# Substitutions in a minibinder directed at the RNA-binding protein Hfq

Target, the bacterial RNA-binding protein Hfq: MAKAPFNIQDQYLNQSRKERIKVAVRLMSGEKLEGYIKSFDNFSVLMEIQGDMLIYKHAITSITSVDGHFRLHQ

Starting design, an 80-residue minibinder: SPGEVVDFRPFPLNPEATEEEFLRKWEEMKRDTILMMIAARPGLSEEEKRRLYEEKERKYDAALERVKEEWLRRKREAAQ

The two are predicted to dock like this:
């Protein structure tokens, strides 16, 4: 049985990085961080906010696009 | 109104975990995340780092109440 949350997460992260889409990352605290995805791996996301910030994926509840028009390609 | 939302639910709400294991993993995630956020801000004094940590910690402590309720709900469902 295919479990695709990781694949969808990677697709979103990769496309947002490539298209330089400003994203809002919601943390488990409820805090919102706005910035750009610079890179990522299986466990972490490197964001440009004011400077570079590494965030482990387990601390993220959701990611959205700030401008509202971003859609995944498929 | 924002575009597509991707749900990142990597923090485990494992219904088979003990409360001790759940809280230990929560504290690890909390500590790691706060320390990374502090590290992203150069030039903070040690006292400023401590104040910022305590400020962030309060937010995670409040969030734990909601997350623990969800975890307990999943434990009850799994026991049925």
């Amino acid at each position: 049985m295919a479990k695709a949350p990781f694949n969808i997460q990677d697709q979103y992260l990769n496309q947002s990085r490539k298209e330089r889409i400003k994203v809002a990352v919601r943390l488990m605290s409820g805090e919102k961080l706005e910035g750009y995805i610079k890179s990522f791996d299986n466990f972490s996301v490197l964001m440009e906010i004011q400077g570079d910030m590494l965030i482990y994926k387990h601390a993220i509840t959701s990611i959205t696009s700030v401008d509202g028009h971003f859609r995944l390609h498929q | 109104s924002p575009g597509e939302v991707v749900d990142f639910r990597p923090f485990p709400l494992n219904p088979e975990a003990t409360e001790e294991e759940f809280l230990r993993k929560w504290e690890e995630m909390k500590r790691d995340t706060i320390l990374m956020m502090i590290a992203a801000r150069p030039g903070l004094s040690e006292e400023e780092k401590r104040r910022l940590y305590e400020e962030k910690e309060r937010k995670y402590d409040a969030a734990l109440e909601r997350v623990k309720e969800e975890w307990l709900r999943r434990k009850r469902e799994a026991a049925q």

The site had two adjoining parts. In one, the binder's N-terminal loop ran along an Hfq strand, pairing its backbone with target Thr61 and Ile63 and turning side chains toward the helix bearing target Gln9, Tyr12 and Leu13. In the other, the binder's two helices covered a surface that included target Met28, Ser29, Glu31, Tyr56, His58 and Ala59.

All structures and outcomes reflect a computed view of the interface, not laboratory measurements. Each mutant was made from, and compared with, the running best, initially the starting design.

## 1. Glutamate 4 to glycine

Engineered into the running best, the glutamate 4 to glycine substitution roughly preserved predicted binding. This loop residue lost its hydrogen bond to the backbone of target Leu72, but its own backbone still bonded to target Tyr12 and now paired with target Ser65. The gain may have offset the loss. The starting design was retained.

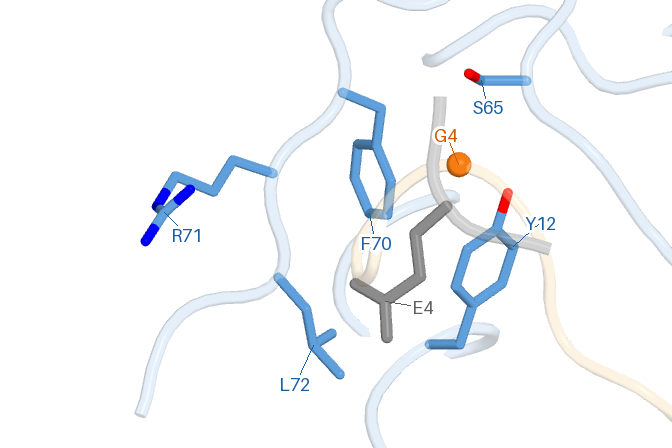
Binder glutamate 4 (gray) to glycine (orange), with target Tyr12, Ser65 and Leu72 in blue. These views use one predicted model apiece and draw its polar contacts as dashes; the text goes by what most predictions agree on, which may be fewer bonds.

## 2. Valine 5 to glutamate

The binder was altered by changing valine 5 to glutamate, and its modelled grip stayed about as it was. In the loop, valine had rested against target Thr64; glutamate kept that contact and hydrogen-bonded to target Ser62. A new bond between polar groups may have done little more than replace their bonds to water. The substitution was not kept.

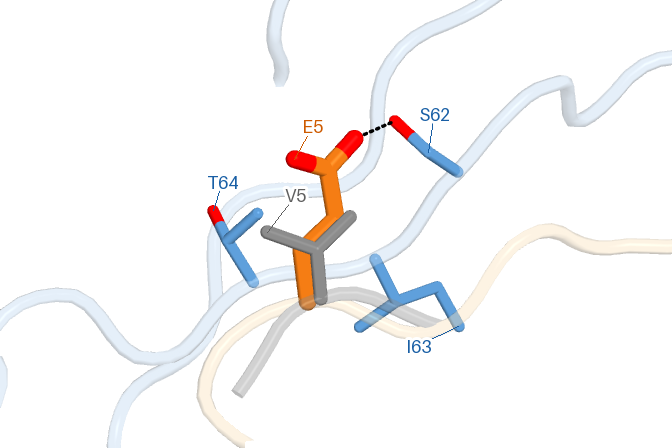
Binder valine 5 to glutamate, with target Ser62, Ile63 and Thr64.

## 3. Tryptophan 26 to isoleucine

When tryptophan 26 was changed to isoleucine, predicted binding fell sharply. The tryptophan, in the binder's first helix, had lain against target Met28, and the mutant could not be placed reliably on Hfq. A short, branched side chain probably could not replace the broad indole ring in covering the methionine or supporting the binder's fold. Tryptophan was retained.

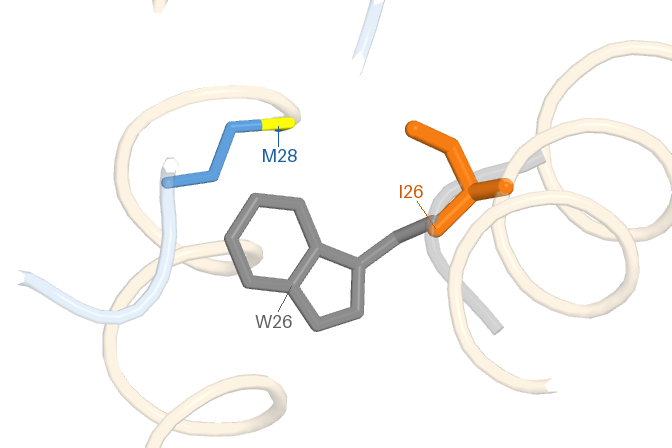
Binder tryptophan 26 to isoleucine, with target Met28.

## 4. Methionine 29 to serine

Assessed for binding, the methionine 29 to serine mutant was predicted to be far weaker than the running best. From the first helix, methionine had reached target Met28, His58 and Ala59. No dependable complex emerged with serine, which is small and polar and presumably left that space unfilled. The mutant was set aside.

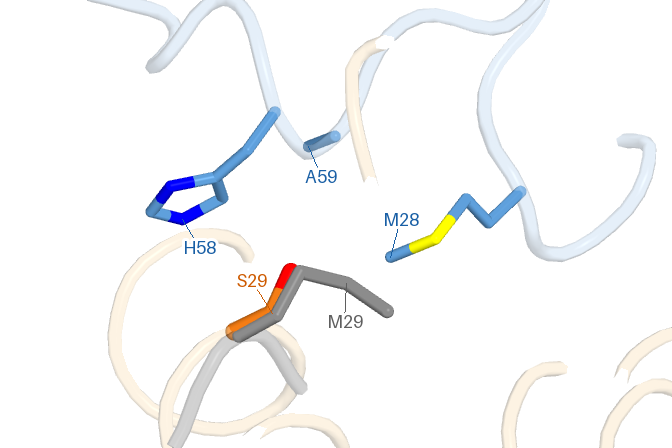
Binder methionine 29 to serine, with target Met28, His58 and Ala59.

## 5. Phenylalanine 8 to asparagine

Given the phenylalanine 8 to asparagine substitution, the binder was expected to bind worse. The ring had projected from the loop among target Gln9, Leu13, Ile60, Thr61 and Ile63, while the backbone paired with target Thr61. Asparagine exchanged all of this for a hydrogen bond to target Gln9, apparently a poor return for vacating a largely hydrophobic pocket. Phenylalanine stayed.

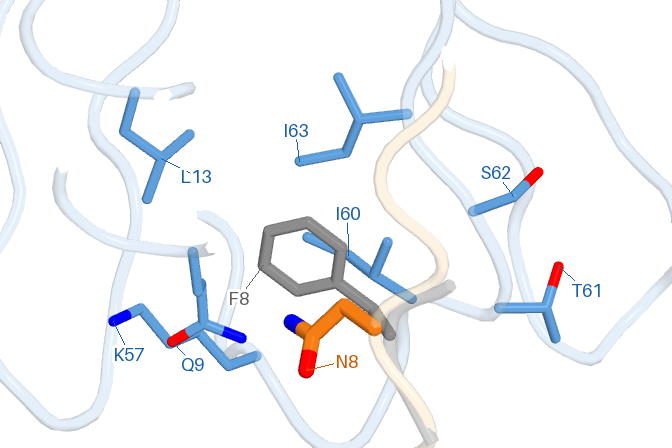
Binder phenylalanine 8 to asparagine, with target Gln9, Leu13, Ile60, Thr61 and Ile63.

## 6. Tyrosine 60 to phenylalanine

For the change of tyrosine 60 to phenylalanine, the computed verdict was stabilizing for binding. Tyrosine, in the second helix, had contacted target Met28 and Ser29, whereas phenylalanine contacted only Ser29. In the loop, binder Phe8 reached target Lys57 and binder Phe11 formed a backbone hydrogen bond with target His58, as binder Pro10 left both target residues.

Removing the hydroxyl may have avoided the cost of partly burying a polar group, although the contacts did not establish this. The mutant became the running best.

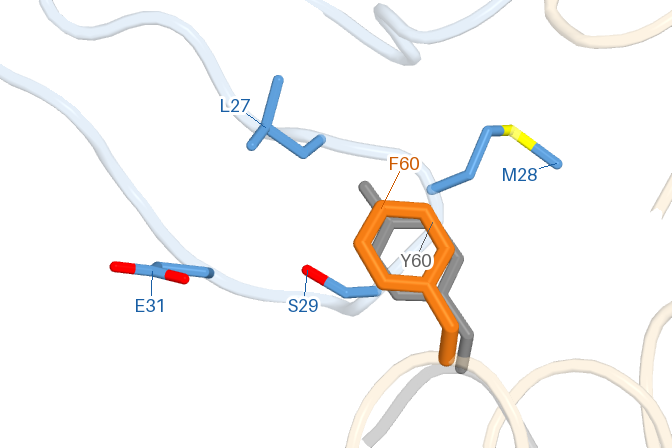
Binder tyrosine 60 to phenylalanine, with target Leu27, Met28, Ser29 and Glu31.

## 7. Methionine 29 to leucine

Introduced into the running best, the methionine 29 to leucine substitution greatly loosened predicted binding. Methionine had touched target Met28 and Ala59 in this background, and leucine touched both as well as target His58, so the contacts did not explain the loss. Possibly the branched side chain fitted less comfortably than the slender, flexible methionine, which was kept.

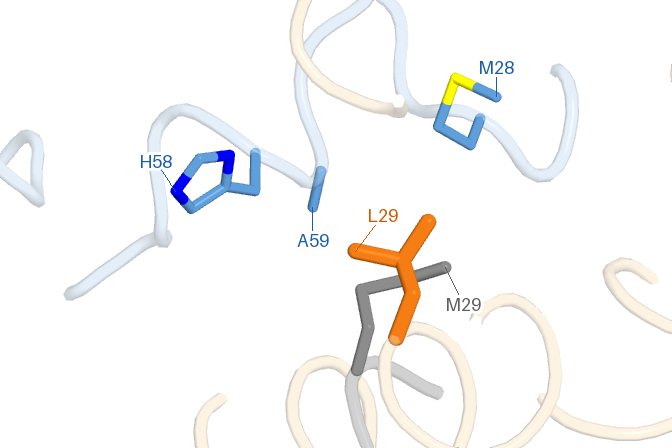
Binder methionine 29 to leucine, with target Met28, His58 and Ala59.

## 8. Valine 6 to phenylalanine

The binder was altered from valine 6 to phenylalanine, which loosened its modelled grip. Valine had sat against target Gln9 and Tyr12; the ring met target Ile8 and Tyr12, with the backbone still paired to target Ile63. Binder Phe8 lost target Lys57, and binder Met37 lost target Leu27, suggesting that extra bulk in the loop shifted the binder's seating. Valine was retained.

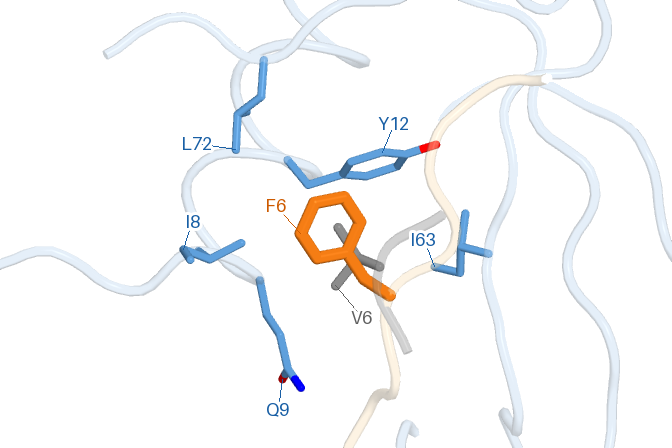
Binder valine 6 to phenylalanine, with target Ile8, Gln9, Tyr12 and Ile63.

## 9. Methionine 29 to glutamine

When methionine 29 was changed to glutamine, computed binding dropped steeply. The mutant had no trustworthy bound arrangement. Glutamine approaches methionine in length but ends in a polar amide, which was probably ill suited to the nonpolar surface of target Met28 and Ala59. Together with serine and leucine, it suggested that both shape and hydrophobicity mattered here. The running best stood.

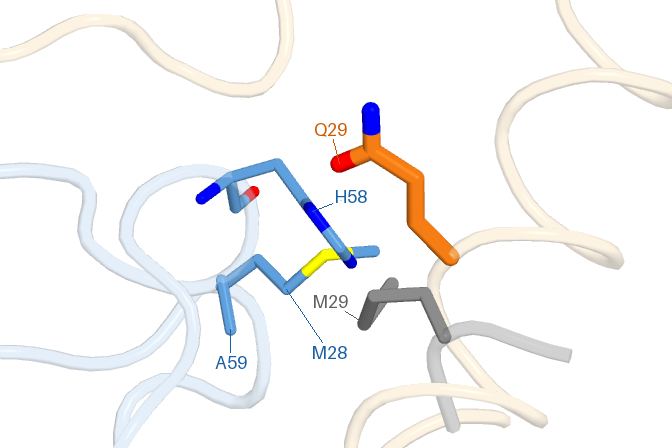
Binder methionine 29 to glutamine, with target Met28, His58 and Ala59.

## 10. Phenylalanine 8 to glycine

On assessment, the phenylalanine 8 to glycine mutant was predicted to bind far less strongly than the running best. The ring had lodged among target Gln9, Leu13, Lys57, Ile60 and Ile63, and without it the binder's position was uncertain. Glycine likely both emptied the pocket and made the loop more mobile. It was not adopted.

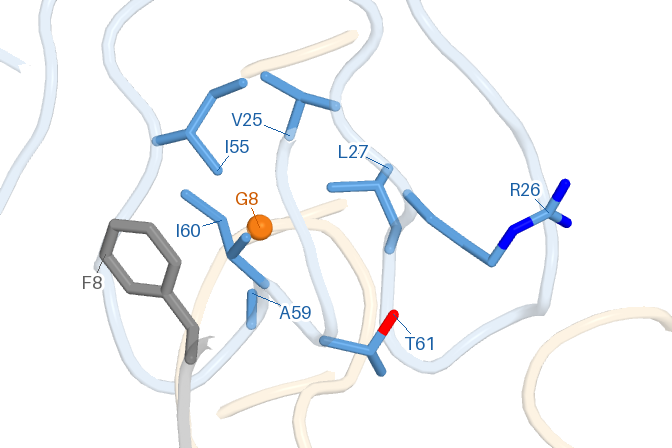
Binder phenylalanine 8 to glycine, superimposed on the earlier design's pose, with target Leu27, Ile55, Ala59, Ile60 and Thr61.

## 11. Tryptophan 26 to methionine

Given the tryptophan 26 to methionine substitution, the binder was expected to bind much worse. Its placement on Hfq could not be resolved with any assurance. Since neither flexible methionine nor branched isoleucine replaced the ring beside target Met28, the position appeared to need size or a flat aromatic face in addition to hydrophobicity. Tryptophan remained.

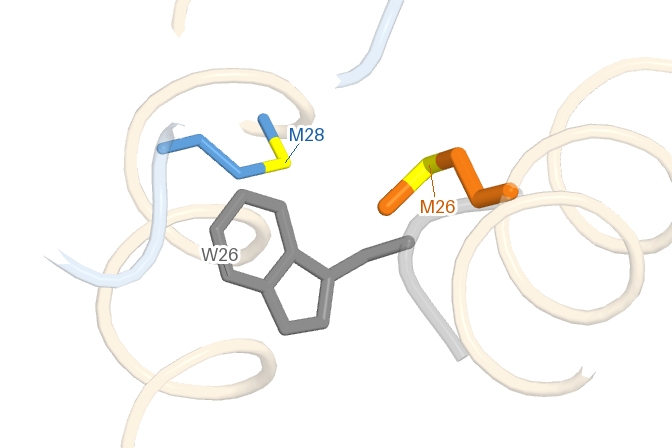
Binder tryptophan 26 to methionine, with target Met28.

## 12. Valine 6 to leucine

For valine 6 to leucine, the predicted effect on binding was destabilizing. Leucine kept valine's contacts and added target Ile8. Farther away, binder Met37 moved from target Leu27 to Ile55, binder Ala40 moved from target Met53 to Leu54, and binder Lys59 gained a salt bridge to target Glu31. As with phenylalanine, a larger residue may have disturbed the overall fit despite its added contacts. Valine was kept.

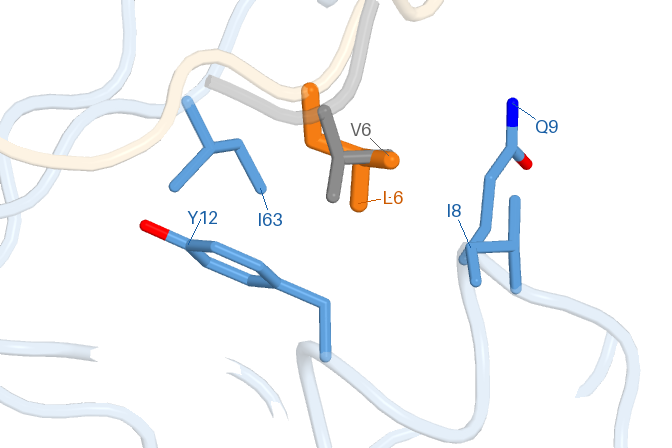
Binder valine 6 to leucine, with target Ile8, Gln9, Tyr12 and Ile63.

## 13. Lysine 56 to leucine

Built into the running best, the lysine 56 to leucine substitution severely weakened predicted binding. Lysine had extended from the second helix to lie against target Glu31 and form a salt bridge with it. Leucine cannot pair with a carboxylate, and the mutant gave no credible complex, so the charge pair probably helped to anchor this helix. Lysine was retained.

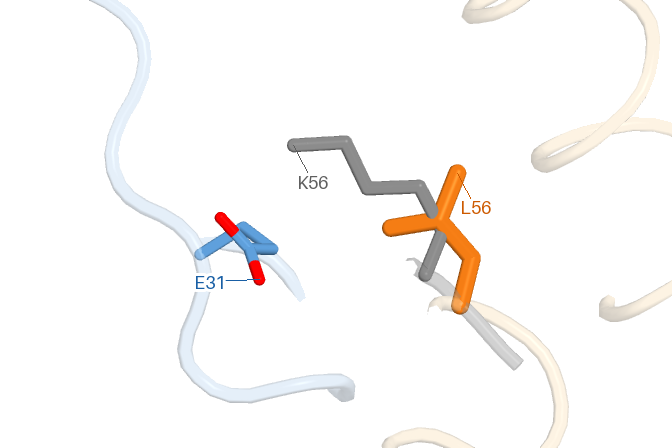
Binder lysine 56 to leucine, with target Glu31.

## 14. Proline 12 to tryptophan

The binder was modified by changing proline 12 to tryptophan, leaving its computed grip about the same. The loop proline had only grazed target His58. Tryptophan hydrogen-bonded to that residue's backbone and leaned on target Met28, which binder Phe60 also reached. Neighboring binder Phe11, however, lost its own interactions with those two target residues, so gains and losses may have cancelled. The substitution was not carried forward.

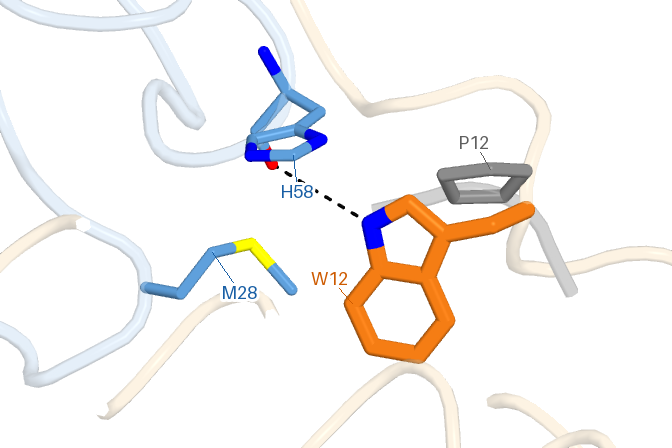
Binder proline 12 to tryptophan, with target Met28 and His58.

## 15. Proline 10 to glutamate

When proline 10 was changed to glutamate, predicted binding went up. Proline had contacted target Met28, whereas glutamate lay against target Lys57. Binder Arg9 gained a backbone hydrogen bond with target Thr61, while binder Phe11 lost its bond with target His58.

Release from the proline ring may have let the loop follow the target strand more closely. The nearby positive charge could also have helped, although no salt bridge was seen. This mutant, which also carried Phe60, became the running best.

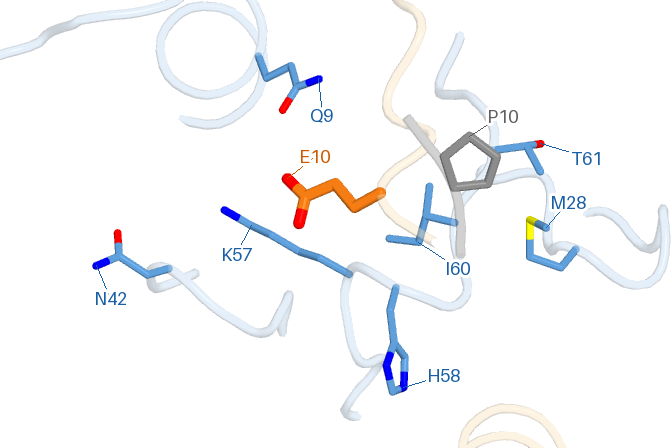
Binder proline 10 to glutamate, with target Gln9, Met28, Lys57, His58 and Thr61.

## 16. Glutamate 4 to glycine

Assessed in the new background, the glutamate 4 to glycine mutant was predicted to bind less strongly than the running best. A backbone hydrogen bond to target Tyr12 replaced the bond to target Leu72, without the pairing to target Ser65 seen in mutant 1. Binder Arg9 also lost its bond to target Thr61, and binder Glu10 left target Lys57. Tolerance of glycine thus seemed to depend on how the rest of the loop sat. Glutamate stayed.

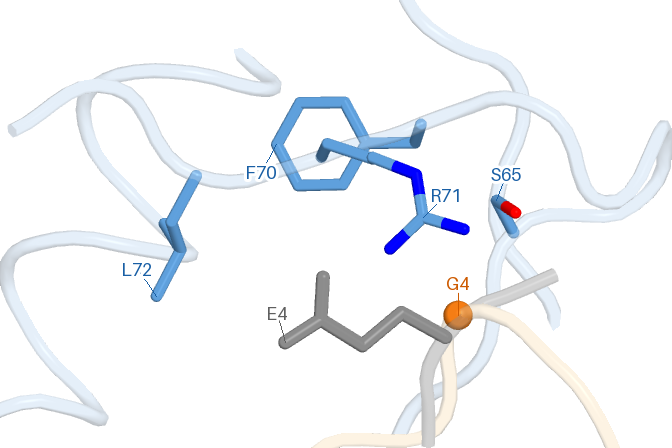
Binder glutamate 4 to glycine, with target Ser65, Phe70, Arg71 and Leu72.

## 17. Proline 12 to phenylalanine

Given the proline 12 to phenylalanine substitution, the binder was expected to bind far better. Proline had made no consistent contact in this background, whereas phenylalanine settled against target Met28 and His58. The loop also adjusted: binder Val6 reached target Ile8, binder Val5 left target Thr64, and binder Glu4 traded its hydrogen bond to target Leu72 for a backbone bond to Thr64. Binder Arg9 now rested on target Thr61 instead of pairing with it.

The ring probably extended the nonpolar cover around target Met28. Tryptophan had been tried before binder Glu10 was present, so the two rings were not directly comparable. The mutant became the running best.

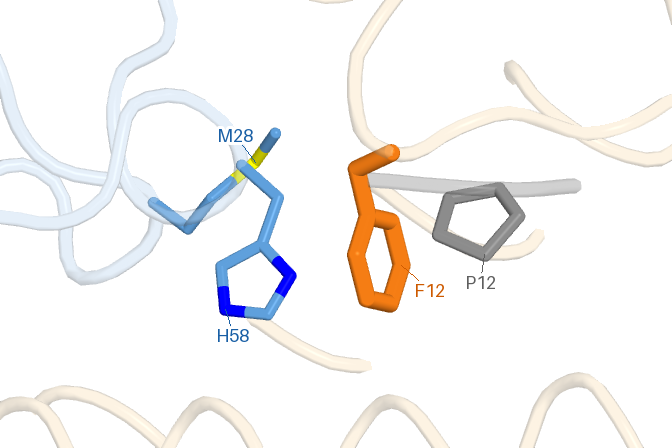
Binder proline 12 to phenylalanine, with target Met28 and His58.

## 18. Aspartate 7 to glycine

For aspartate 7 to glycine, the computed verdict was destabilizing for binding. The backbone at this loop position had hydrogen-bonded to target Gln9, but glycine only brushed target Gln9 and Thr61. Binder Glu4, Val6 and Glu10 also lost interactions with target Leu72, Ile8 and Gln9, respectively, consistent with a more mobile loop. Aspartate was retained.

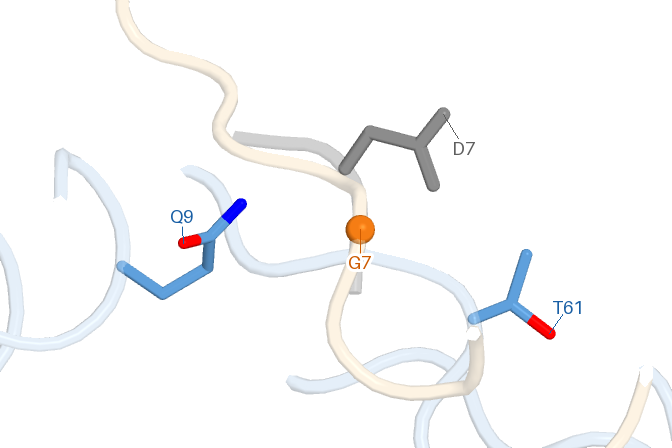
Binder aspartate 7 to glycine, with target Gln9 and Thr61.

## Final design and the preferences of Hfq

The best design overall was mutant 17, which combined tyrosine 60 to phenylalanine, proline 10 to glutamate and proline 12 to phenylalanine. It was predicted to bind far better than the starting design, and its interface was modelled with confidence.

Final sequence: SPGEVVDFREFFLNPEATEEEFLRKWEEMKRDTILMMIAARPGLSEEEKRRLYEEKERKFDAALERVKEEWLRRKREAAQ

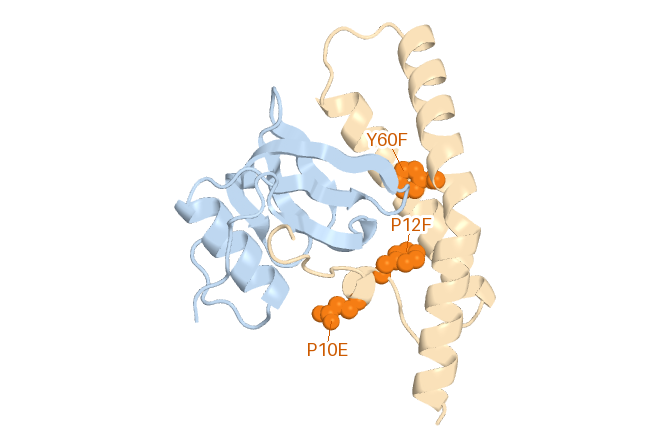
The final complex, with Hfq in pale blue, the binder in pale orange and the side chains that differ from the start as orange spheres.

Along the target strand, the predictions favored a binder loop paired by its backbone to target Thr61 and Ile63, with a compact valine at position 6 and phenylalanine at position 8 filling the pocket by target Leu13, Ile60 and Ile63. Glutamate was preferred to proline at binder position 10, where it ended up hydrogen-bonded to target Gln9, while binder position 5 accepted valine or glutamate.

Around target Met28, the predictions favored a closely fitted nonpolar cluster of binder Phe12, Trp26, Met29 and Phe60, flanked by a positive charge at binder position 56 to meet target Glu31. In the binder, they disfavored extra bulk at position 6, loss of the ring at 8 or 26, polar or branched replacements at 29, loss of the charge at 56, and glycine at 7 or, once Phe60 and Glu10 were present, at 4.